# Mutating a nanobody against a Paenibacillus WGR domain-containing protein

The starting design is a 119-residue nanobody that sits against two helical stretches of its target, a WGR domain-containing protein from Paenibacillus.

Target sequence: MMTIRHSIACDGSDVLVRETGLRSFEVSIQARINPLGKGNVLETFAGLEEAVAAAEHFCKLHAAAKEQGYHLEEGYFVKVDKPKHHVGRLLQERKSPDDLAALLLAQI

Starting nanobody: QVQLVESGGGLVQPGGSLRLSCAASGFTLSNYSMYWVRQAPGKGPEWLSHMNSSPGTVKYTDSVKGRFTISRDNAKNTLYLQMNSLKPDDTAVYYCVALDRLKGFKLYWGQGTQVTVSS

Predicted starting complex, target first:
Amino acid sequence: MMTIRHSIACDGSDVLVRETGLRSFEVSIQARINPLGKGNVLETFAGLEEAVAAAEHFCKLHAAAKEQGYHLEEGYFVKVDKPKHHVGRLLQERKSPDDLAALLLAQI
Amino acid sequence: QVQLVESGGGLVQPGGSLRLSCAASGFTLSNYSMYWVRQAPGKGPEWLSHMNSSPGTVKYTDSVKGRFTISRDNAKNTLYLQMNSLKPDDTAVYYCVALDRLKGFKLYWGQGTQVTVSS
Repeated sequence: MMTIRHSIACDGSDVLVRETGLRSFEVSIQARINPLGKGNVLETFAGLEEAVAAAEHFCKLHAAAKEQGYHLEEGYFVKVDKPKHHVGRLLQERKSPDDLAALLLAQI
Repeated sequence: QVQLVESGGGLVQPGGSLRLSCAASGFTLSNYSMYWVRQAPGKGPEWLSHMNSSPGTVKYTDSVKGRFTISRDNAKNTLYLQMNSLKPDDTAVYYCVALDRLKGFKLYWGQGTQVTVSS
């Protein structure tokens, strides 16, 4: 069973950092009202500090995307008639909420 | 009450210049990330440029880089877009947008100002 190393509350969901092996830390999101449901894996990191920072950063990105009418679906920010944005990639590239807002303001 | 009011639009010939202004009230402009976005008839919005509150990073979309310049005057609480070498394809409604990073990343839009580039 994976070991939970960190948990952050994000607008009705929990963002979890799970240690899944040596130098393997999974960041995932799980709805609080459905705690036994499948979570969405966002990205895996080699370091705990890096994974915790990514989990905290995700909450900001999620809030910015939600304000623009995007929702999270299978590790992507998605909106009808708009390009998908892979969350794991956004976290690895350390995109700021400002940079994300610019991407989401672009037309298809 | 947060307000953004654009001005400075109008009719201009190709190759001409315009400076758009965006007067902000109800917040301190330097505390927000500020954006210029345009929307041509029958098209979706296009991000043009933005500047962060600090350290003042400025970015441009490729189609306007070298022709458009974003700036701000904190004393006047006003954002500017200097547009040079205007082309017919620049015809659009231009919007000023503010990102509130402190209150849930809410976006505040101005009413827009029309820019028409035509002979």

Numbering runs sequentially along each chain and follows no antibody scheme. All structures and binding changes here are computed rather than measured.

On one stretch, the target's D98 meets binder S33 and Y35 from CDR1 and L99 and R101 from CDR3. Target D99 forms a salt bridge with K59 in CDR2. Binder Y35 and framework residues V37, W47 and W109 cover target A101, A102 and L105, while the backbone of binder G44 and P45 hydrogen-bonds to target Q107. Binder F105, K106 and L107 in CDR3 lie along the other stretch, between target K60 and Q68.

Each mutant is built on, and compared with, the running best, which begins as this design.

## Y35H

Binder Y35 hydrogen-bonds to the backbone of target D98 and packs against target A101, A102 and L105. With histidine here, the prediction is that binding is sharply down, and the mutation is dropped. The mutant has no reliable pose from which to read contacts. Histidine is shorter and more polar, so it probably cannot both reach the backbone and cover the nonpolar patch.

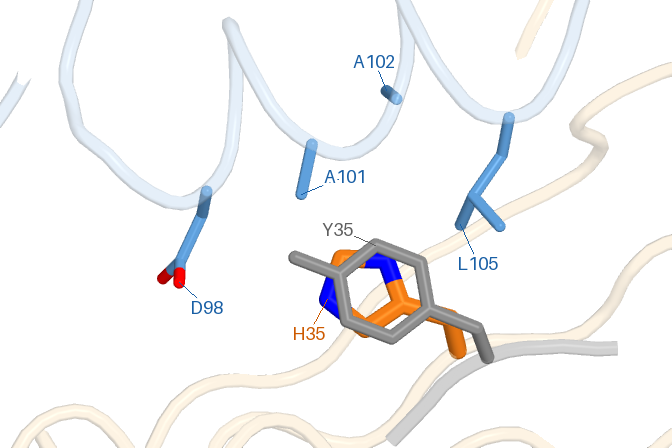
Y35H near target D98, A101, A102 and L105, with the old side chain gray, the new one orange and target residues blue. Dashes in these pictures mark polar contacts in a single prediction; a bond that most other predictions lack is treated as absent in the text.

## S33D/Y35F

Binder S33 hydrogen-bonds to the same target D98 whose backbone Y35 reaches. As long as both mutations are included, the binder is expected to fall far short of the running best, so neither is kept. Its placement is uncertain. Aspartate would set one negative charge beside another, and phenylalanine lacks tyrosine's hydroxyl; either could be responsible.

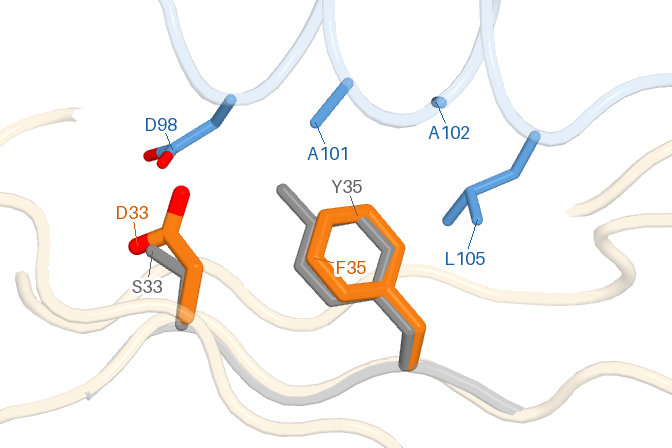
S33D/Y35F, overlaid on the earlier pose, near target D98, A101, A102 and L105.

## Y35E

Glutamate next replaces the binder's tyrosine over target D98, A101, A102 and L105. The binder ends up with much worse predicted binding and no dependable pose, so Y35 stays. A carboxylate cannot normally donate a hydrogen bond, and it is likely a poor fit between an aspartate and a nonpolar surface.

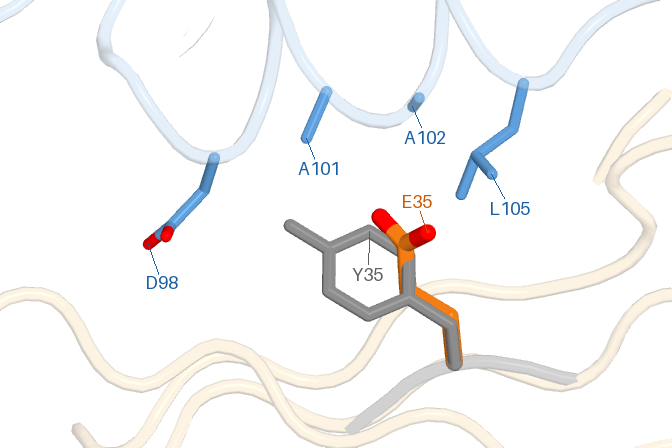
Y35E beside target D98, A101, A102 and L105.

## S33N/F105L/L107N

Binder S33 bonds to target D98, binder F105 rests on target K60, A63, A64 and P97, and binder L107 lies against target Q68. Changing all three yields a binder modelled to grip far less firmly, and it is discarded. No clear pose emerges. Leucine may cover less surface than the ring, but either asparagine could also cause the loss.

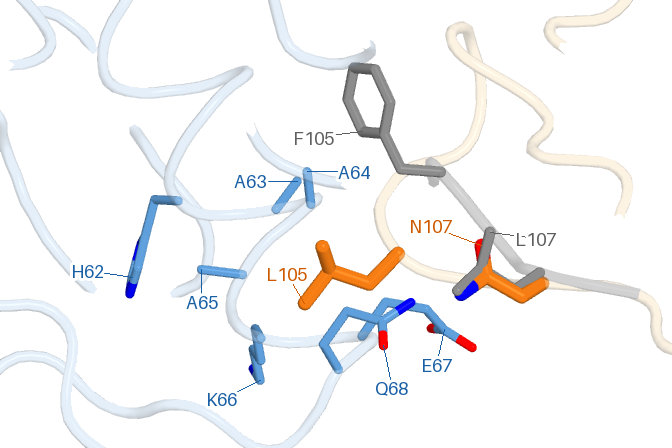
F105L and L107N from this mutant, overlaid on the earlier pose, along target H62 to Q68.

## S33T

This mutation adds a methyl group to the binder serine that hydrogen-bonds to target D98. The call is that predicted binding is up by a large margin, and the mutant becomes the running best.

T33 keeps the hydrogen bond and also packs against the aspartate. Elsewhere, binder K59 gains packing on target D99, while binder R101 loses its packing on D98. The methyl group probably fills spare room and may steady the hydroxyl, improving the fit without sacrificing the polar contact.

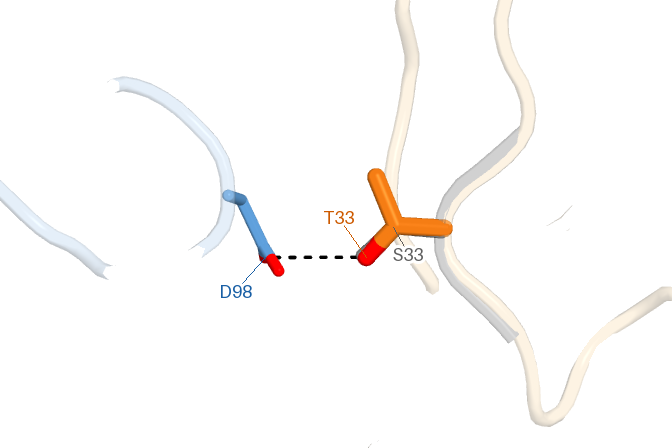
S33T beside target D98.

## F105Q/L107Y

Binder F105 spans target K60, A63, A64 and P97, and binder L107 touches target Q68. With this pair included, the binder is predicted to underperform the running best badly, and both are left behind. The complex has no trustworthy arrangement. Glutamine may be too polar for the alanines and proline, or tyrosine too large beside Q68.

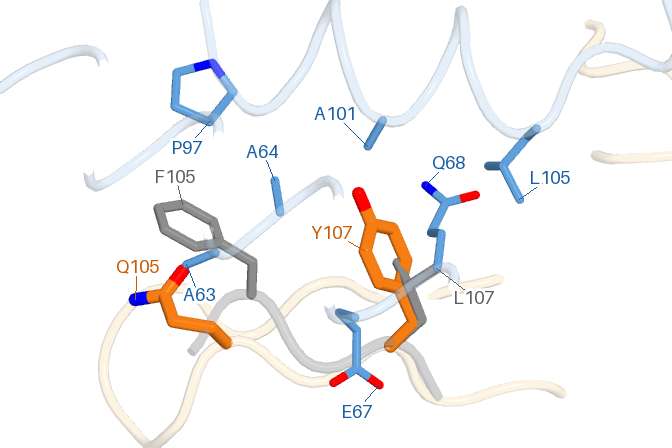
F105Q/L107Y, overlaid on the earlier pose, with target residues including A63, A64, Q68 and P97.

## G104K

Binder G104, in CDR3, only grazes target A63 and E67. As for lysine here, the binder ends up with about the same predicted binding, and the running best is unchanged. K104 brushes those two residues and target D11. It forms no steady salt bridge, which may explain why a positive charge near two acids adds so little.

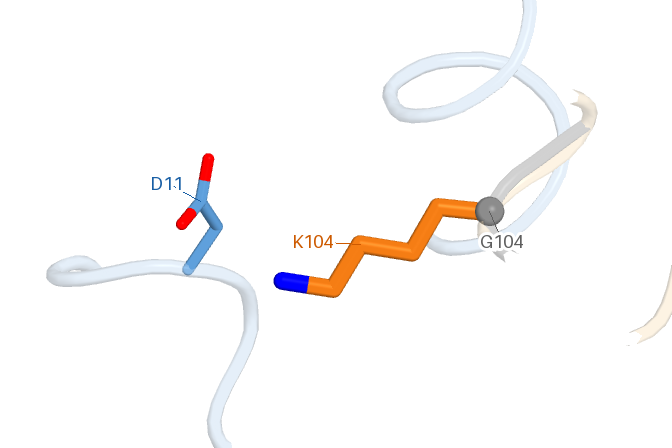
G104K near target D11.

## T33I/Y35F/L107I

Binder T33 and Y35 both hydrogen-bond to target D98, and binder L107 packs against target Q68. The triple mutation yields a much weaker predicted grip and is not retained. Its pose is unresolved. Two hydroxyls disappear together, plausibly costing both bonds, although the altered branching at position 107 may contribute.

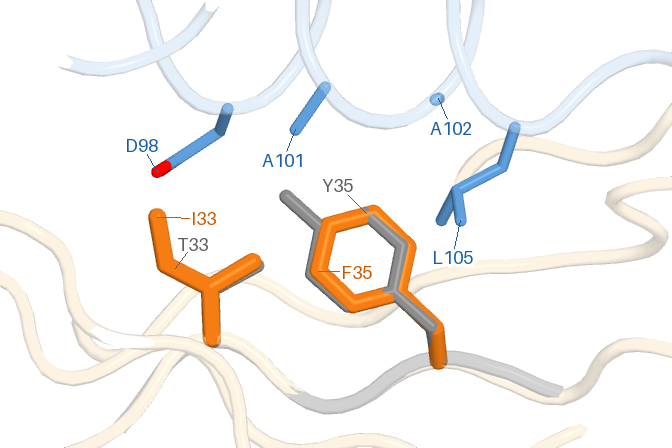
T33I and Y35F from this mutant, overlaid on the earlier pose, near target D98, A101, A102 and L105.

## K106P

Binder K106 lies against target E67. With proline in its place, the forecast is that binding drops steeply, so lysine remains. No convincing pose is found. Proline removes a long, positive side chain from beside the glutamate and restricts the backbone, which could also displace the neighboring CDR3 residues.

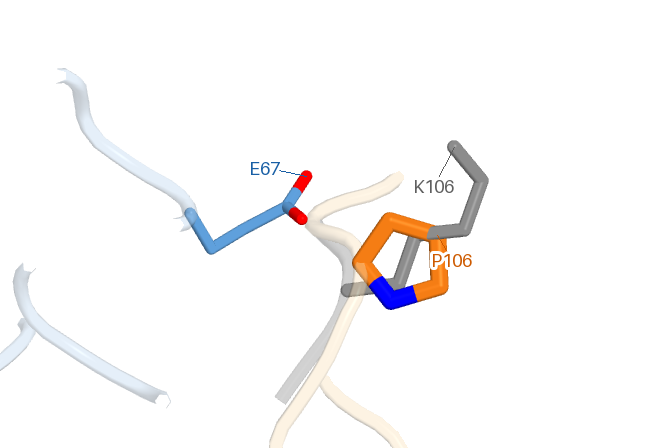
K106P, overlaid on the earlier pose, beside target E67.

## T33A/N52P/L99T

All three binder positions border target D98: T33 bonds to and packs against it, N52 in CDR2 skims it, and L99 packs against it. Carrying these mutations, the binder is expected to trail the running best by a wide margin, and it is set aside. Its position cannot be assigned reliably. Shorter side chains may leave the aspartate poorly enclosed, or proline may distort CDR2.

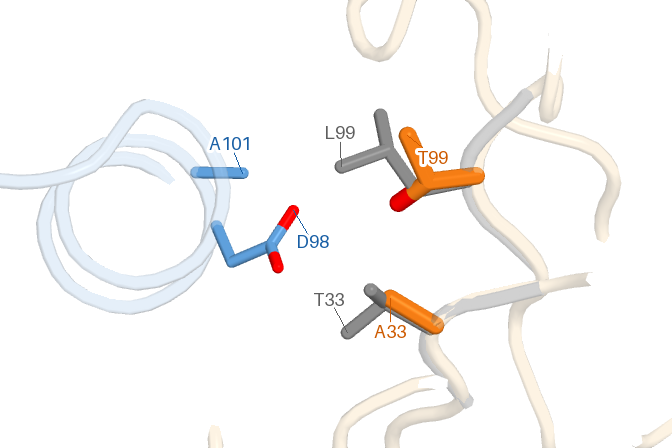
T33A and L99T from this mutant, overlaid on the earlier pose, near target D98 and A101.

## L99M/R101H

Binder L99 packs against target D98, and binder R101 forms a salt bridge with it. With both replaced, the binder ends up binding better in the prediction, and this mutant becomes the running best.

M99 still touches D98 and now reaches target A101, while binder H101 hydrogen-bonds to D98. Methionine's longer, flexible chain may follow the helix more closely, and a salt bridge at position 101 appears dispensable in this setting. Neither mutation is tested alone, so the gain belongs to the pair.

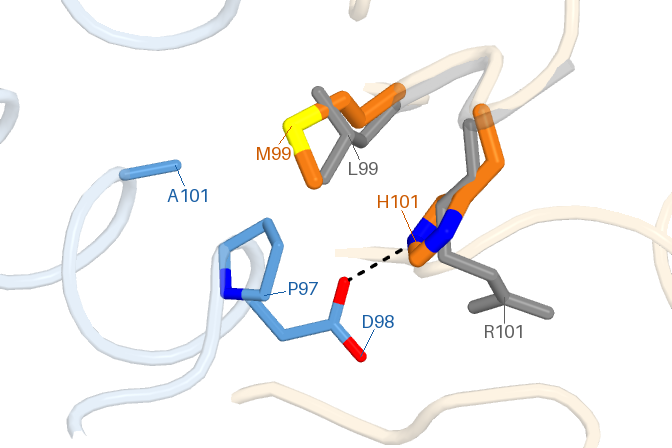
L99M/R101H beside target P97, D98 and A101.

## K106W

Tryptophan now replaces the binder lysine that packs against target E67. This yields a binder computed to hold the target far less firmly, and it is rejected. There is no settled pose. Tryptophan and proline differ greatly in shape, but both lack lysine's flexibility and charge, suggesting that one or both properties matter beside the glutamate.

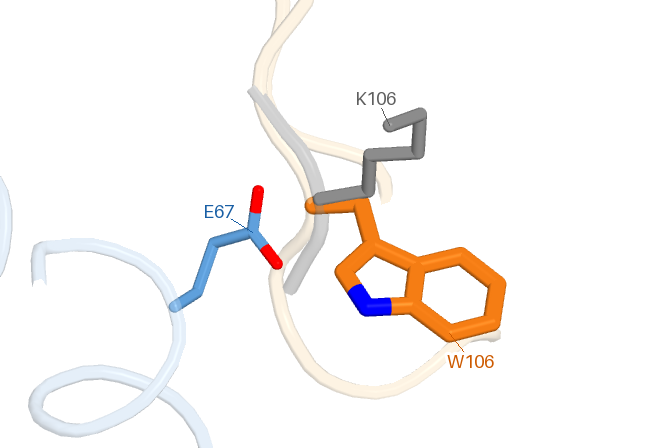
K106W, overlaid on the earlier pose, beside target E67.

## Y35I/H50S

Binder Y35 still bonds to target D98 and covers the nonpolar patch. In the running best, binder H50 in CDR2 hydrogen-bonds to and packs against target D99. The call for this pair is a large fall in predicted binding, so neither goes forward. The pose is again uncertain. Isoleucine has no hydroxyl and serine may be too short to reach D99, potentially costing a bond at each aspartate.

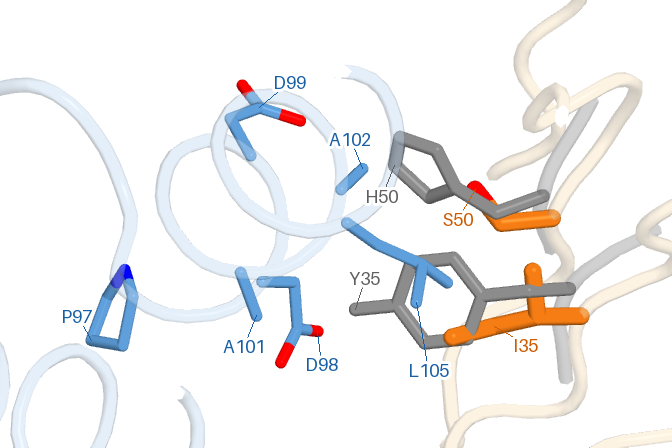
Y35I/H50S with target residues including D98, D99, A102 and L105.

## N52S/L102A/G104K

By now binder N52 hydrogen-bonds to target D98. In CDR3, L102 has no lasting target contact, and G104 grazes target A63 and E67. With all three mutations included, the binder is predicted to outbind the running best and takes its place.

S52 only brushes D98, binder A102 makes no steady contact, and K104 touches A63 and E67 lightly. These contacts do not explain the gain. G104K alone changed little in an earlier background, but that does not establish which mutation helps here.

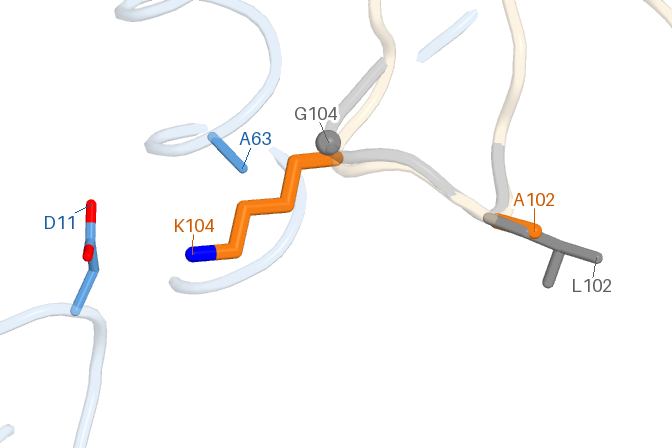
L102A and G104K from this mutant, with target D11 and A63.

## L107K

Binder L107 packs against target Q68, and its backbone now hydrogen-bonds to target E67. With lysine, the binder ends up much worse in predicted binding, so leucine stays. No dependable pose remains. Despite the nearby glutamate, this position may need leucine's particular nonpolar shape, an inference consistent with the earlier mutants carrying asparagine, tyrosine or isoleucine.

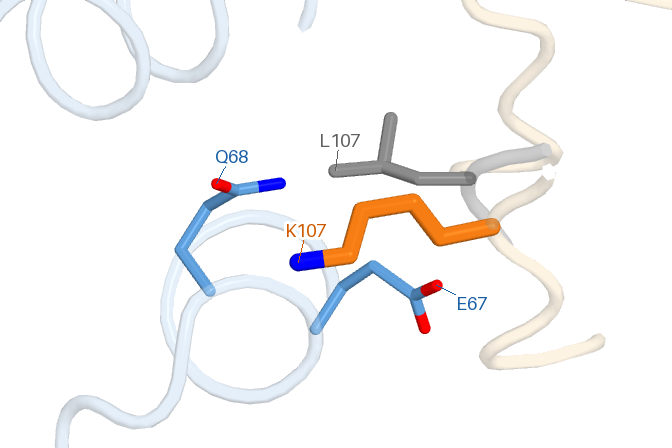
L107K beside target E67 and Q68.

## Y35S

Serine keeps a hydroxyl but removes the ring with which binder Y35 covers target A101, A102 and L105. It yields a far looser predicted grip and is not adopted. The binder cannot be placed with confidence. A hydroxyl on so short a side chain probably misses the backbone of target D98 and leaves the patch uncovered.

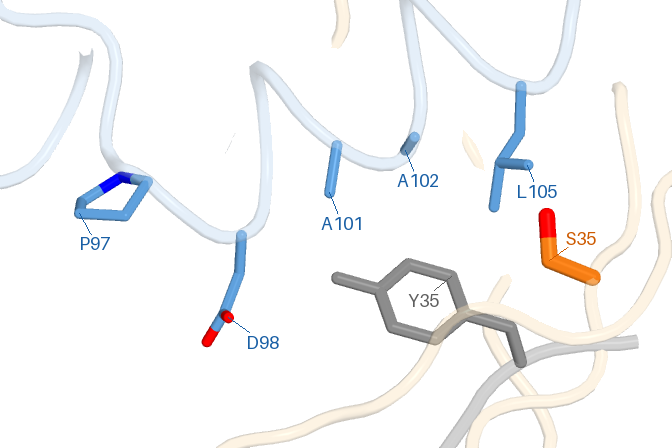
Y35S near target P97, D98, A101, A102 and L105.

## H50R/S52Y/K106H

Binder H50 hydrogen-bonds to target D99, binder S52 skims target D98, and binder K106 packs against target E67. The prediction for this combination is that binding is greatly reduced, leaving the running best unchanged. No reliable pose results. Arginine and tyrosine may crowd the aspartates, while histidine gives up lysine's reach and most of its charge; these effects cannot be separated.

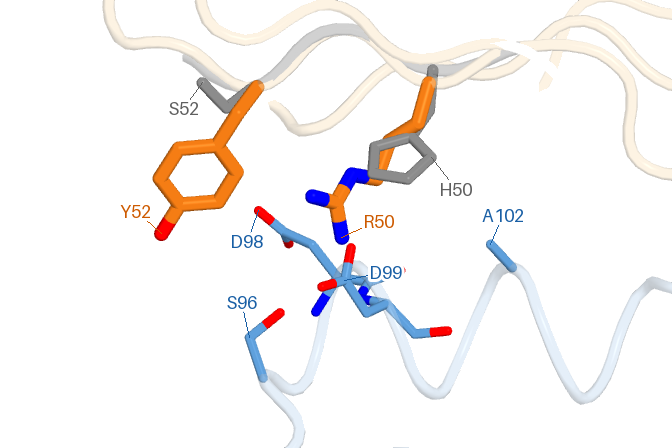
H50R and S52Y from this mutant, overlaid on the earlier pose, near target S96, D98, D99 and A102.

## The resulting design

The best design overall carries S33T/N52S/L99M/R101H/L102A/G104K. Its predicted binding is far better than the start's, and its interface is modelled with confidence.

Final nanobody: QVQLVESGGGLVQPGGSLRLSCAASGFTLSNYTMYWVRQAPGKGPEWLSHMSSSPGTVKYTDSVKGRFTISRDNAKNTLYLQMNSLKPDDTAVYYCVAMDHAKKFKLYWGQGTQVTVSS

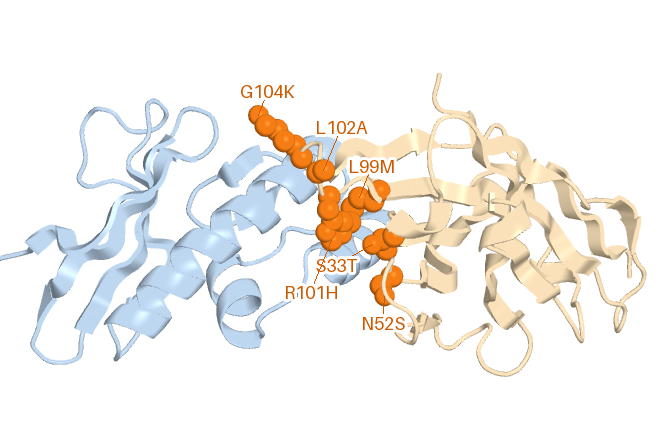
The whole final complex, with the target pale blue, the binder pale orange and side chains that differ from the start as orange spheres.

## What this target wants from a binder

The predictions favor hydrogen bonds combined with close packing around target D98. Binder T33 supplies both, and S33T is the only gain traced to a single mutation. M99 and H101 add nonpolar contact and another hydrogen bond, while binder H50 and K59 engage target D99.

Binder position 35 favors tyrosine, apparently because its hydroxyl reaches the D98 backbone while its ring covers target A101, A102 and L105. Histidine, glutamate and serine each lower predicted binding sharply; phenylalanine and isoleucine appear only in combinations, which also fare badly. Framework V37, W47 and W109, never mutated here, complete the nonpolar cover.

Along the other helix, the predictions favor retaining the binder's aromatic F105, flexible and positive K106, and nonpolar L107, although F105 is never changed alone. The peripheral binder positions 52, 102 and 104 accept some change. Avoid shortening Y35, putting proline or tryptophan at 106, or putting lysine at 107, and be wary of removing the hydroxyl at 33 or adding negative charge beside the target's aspartates.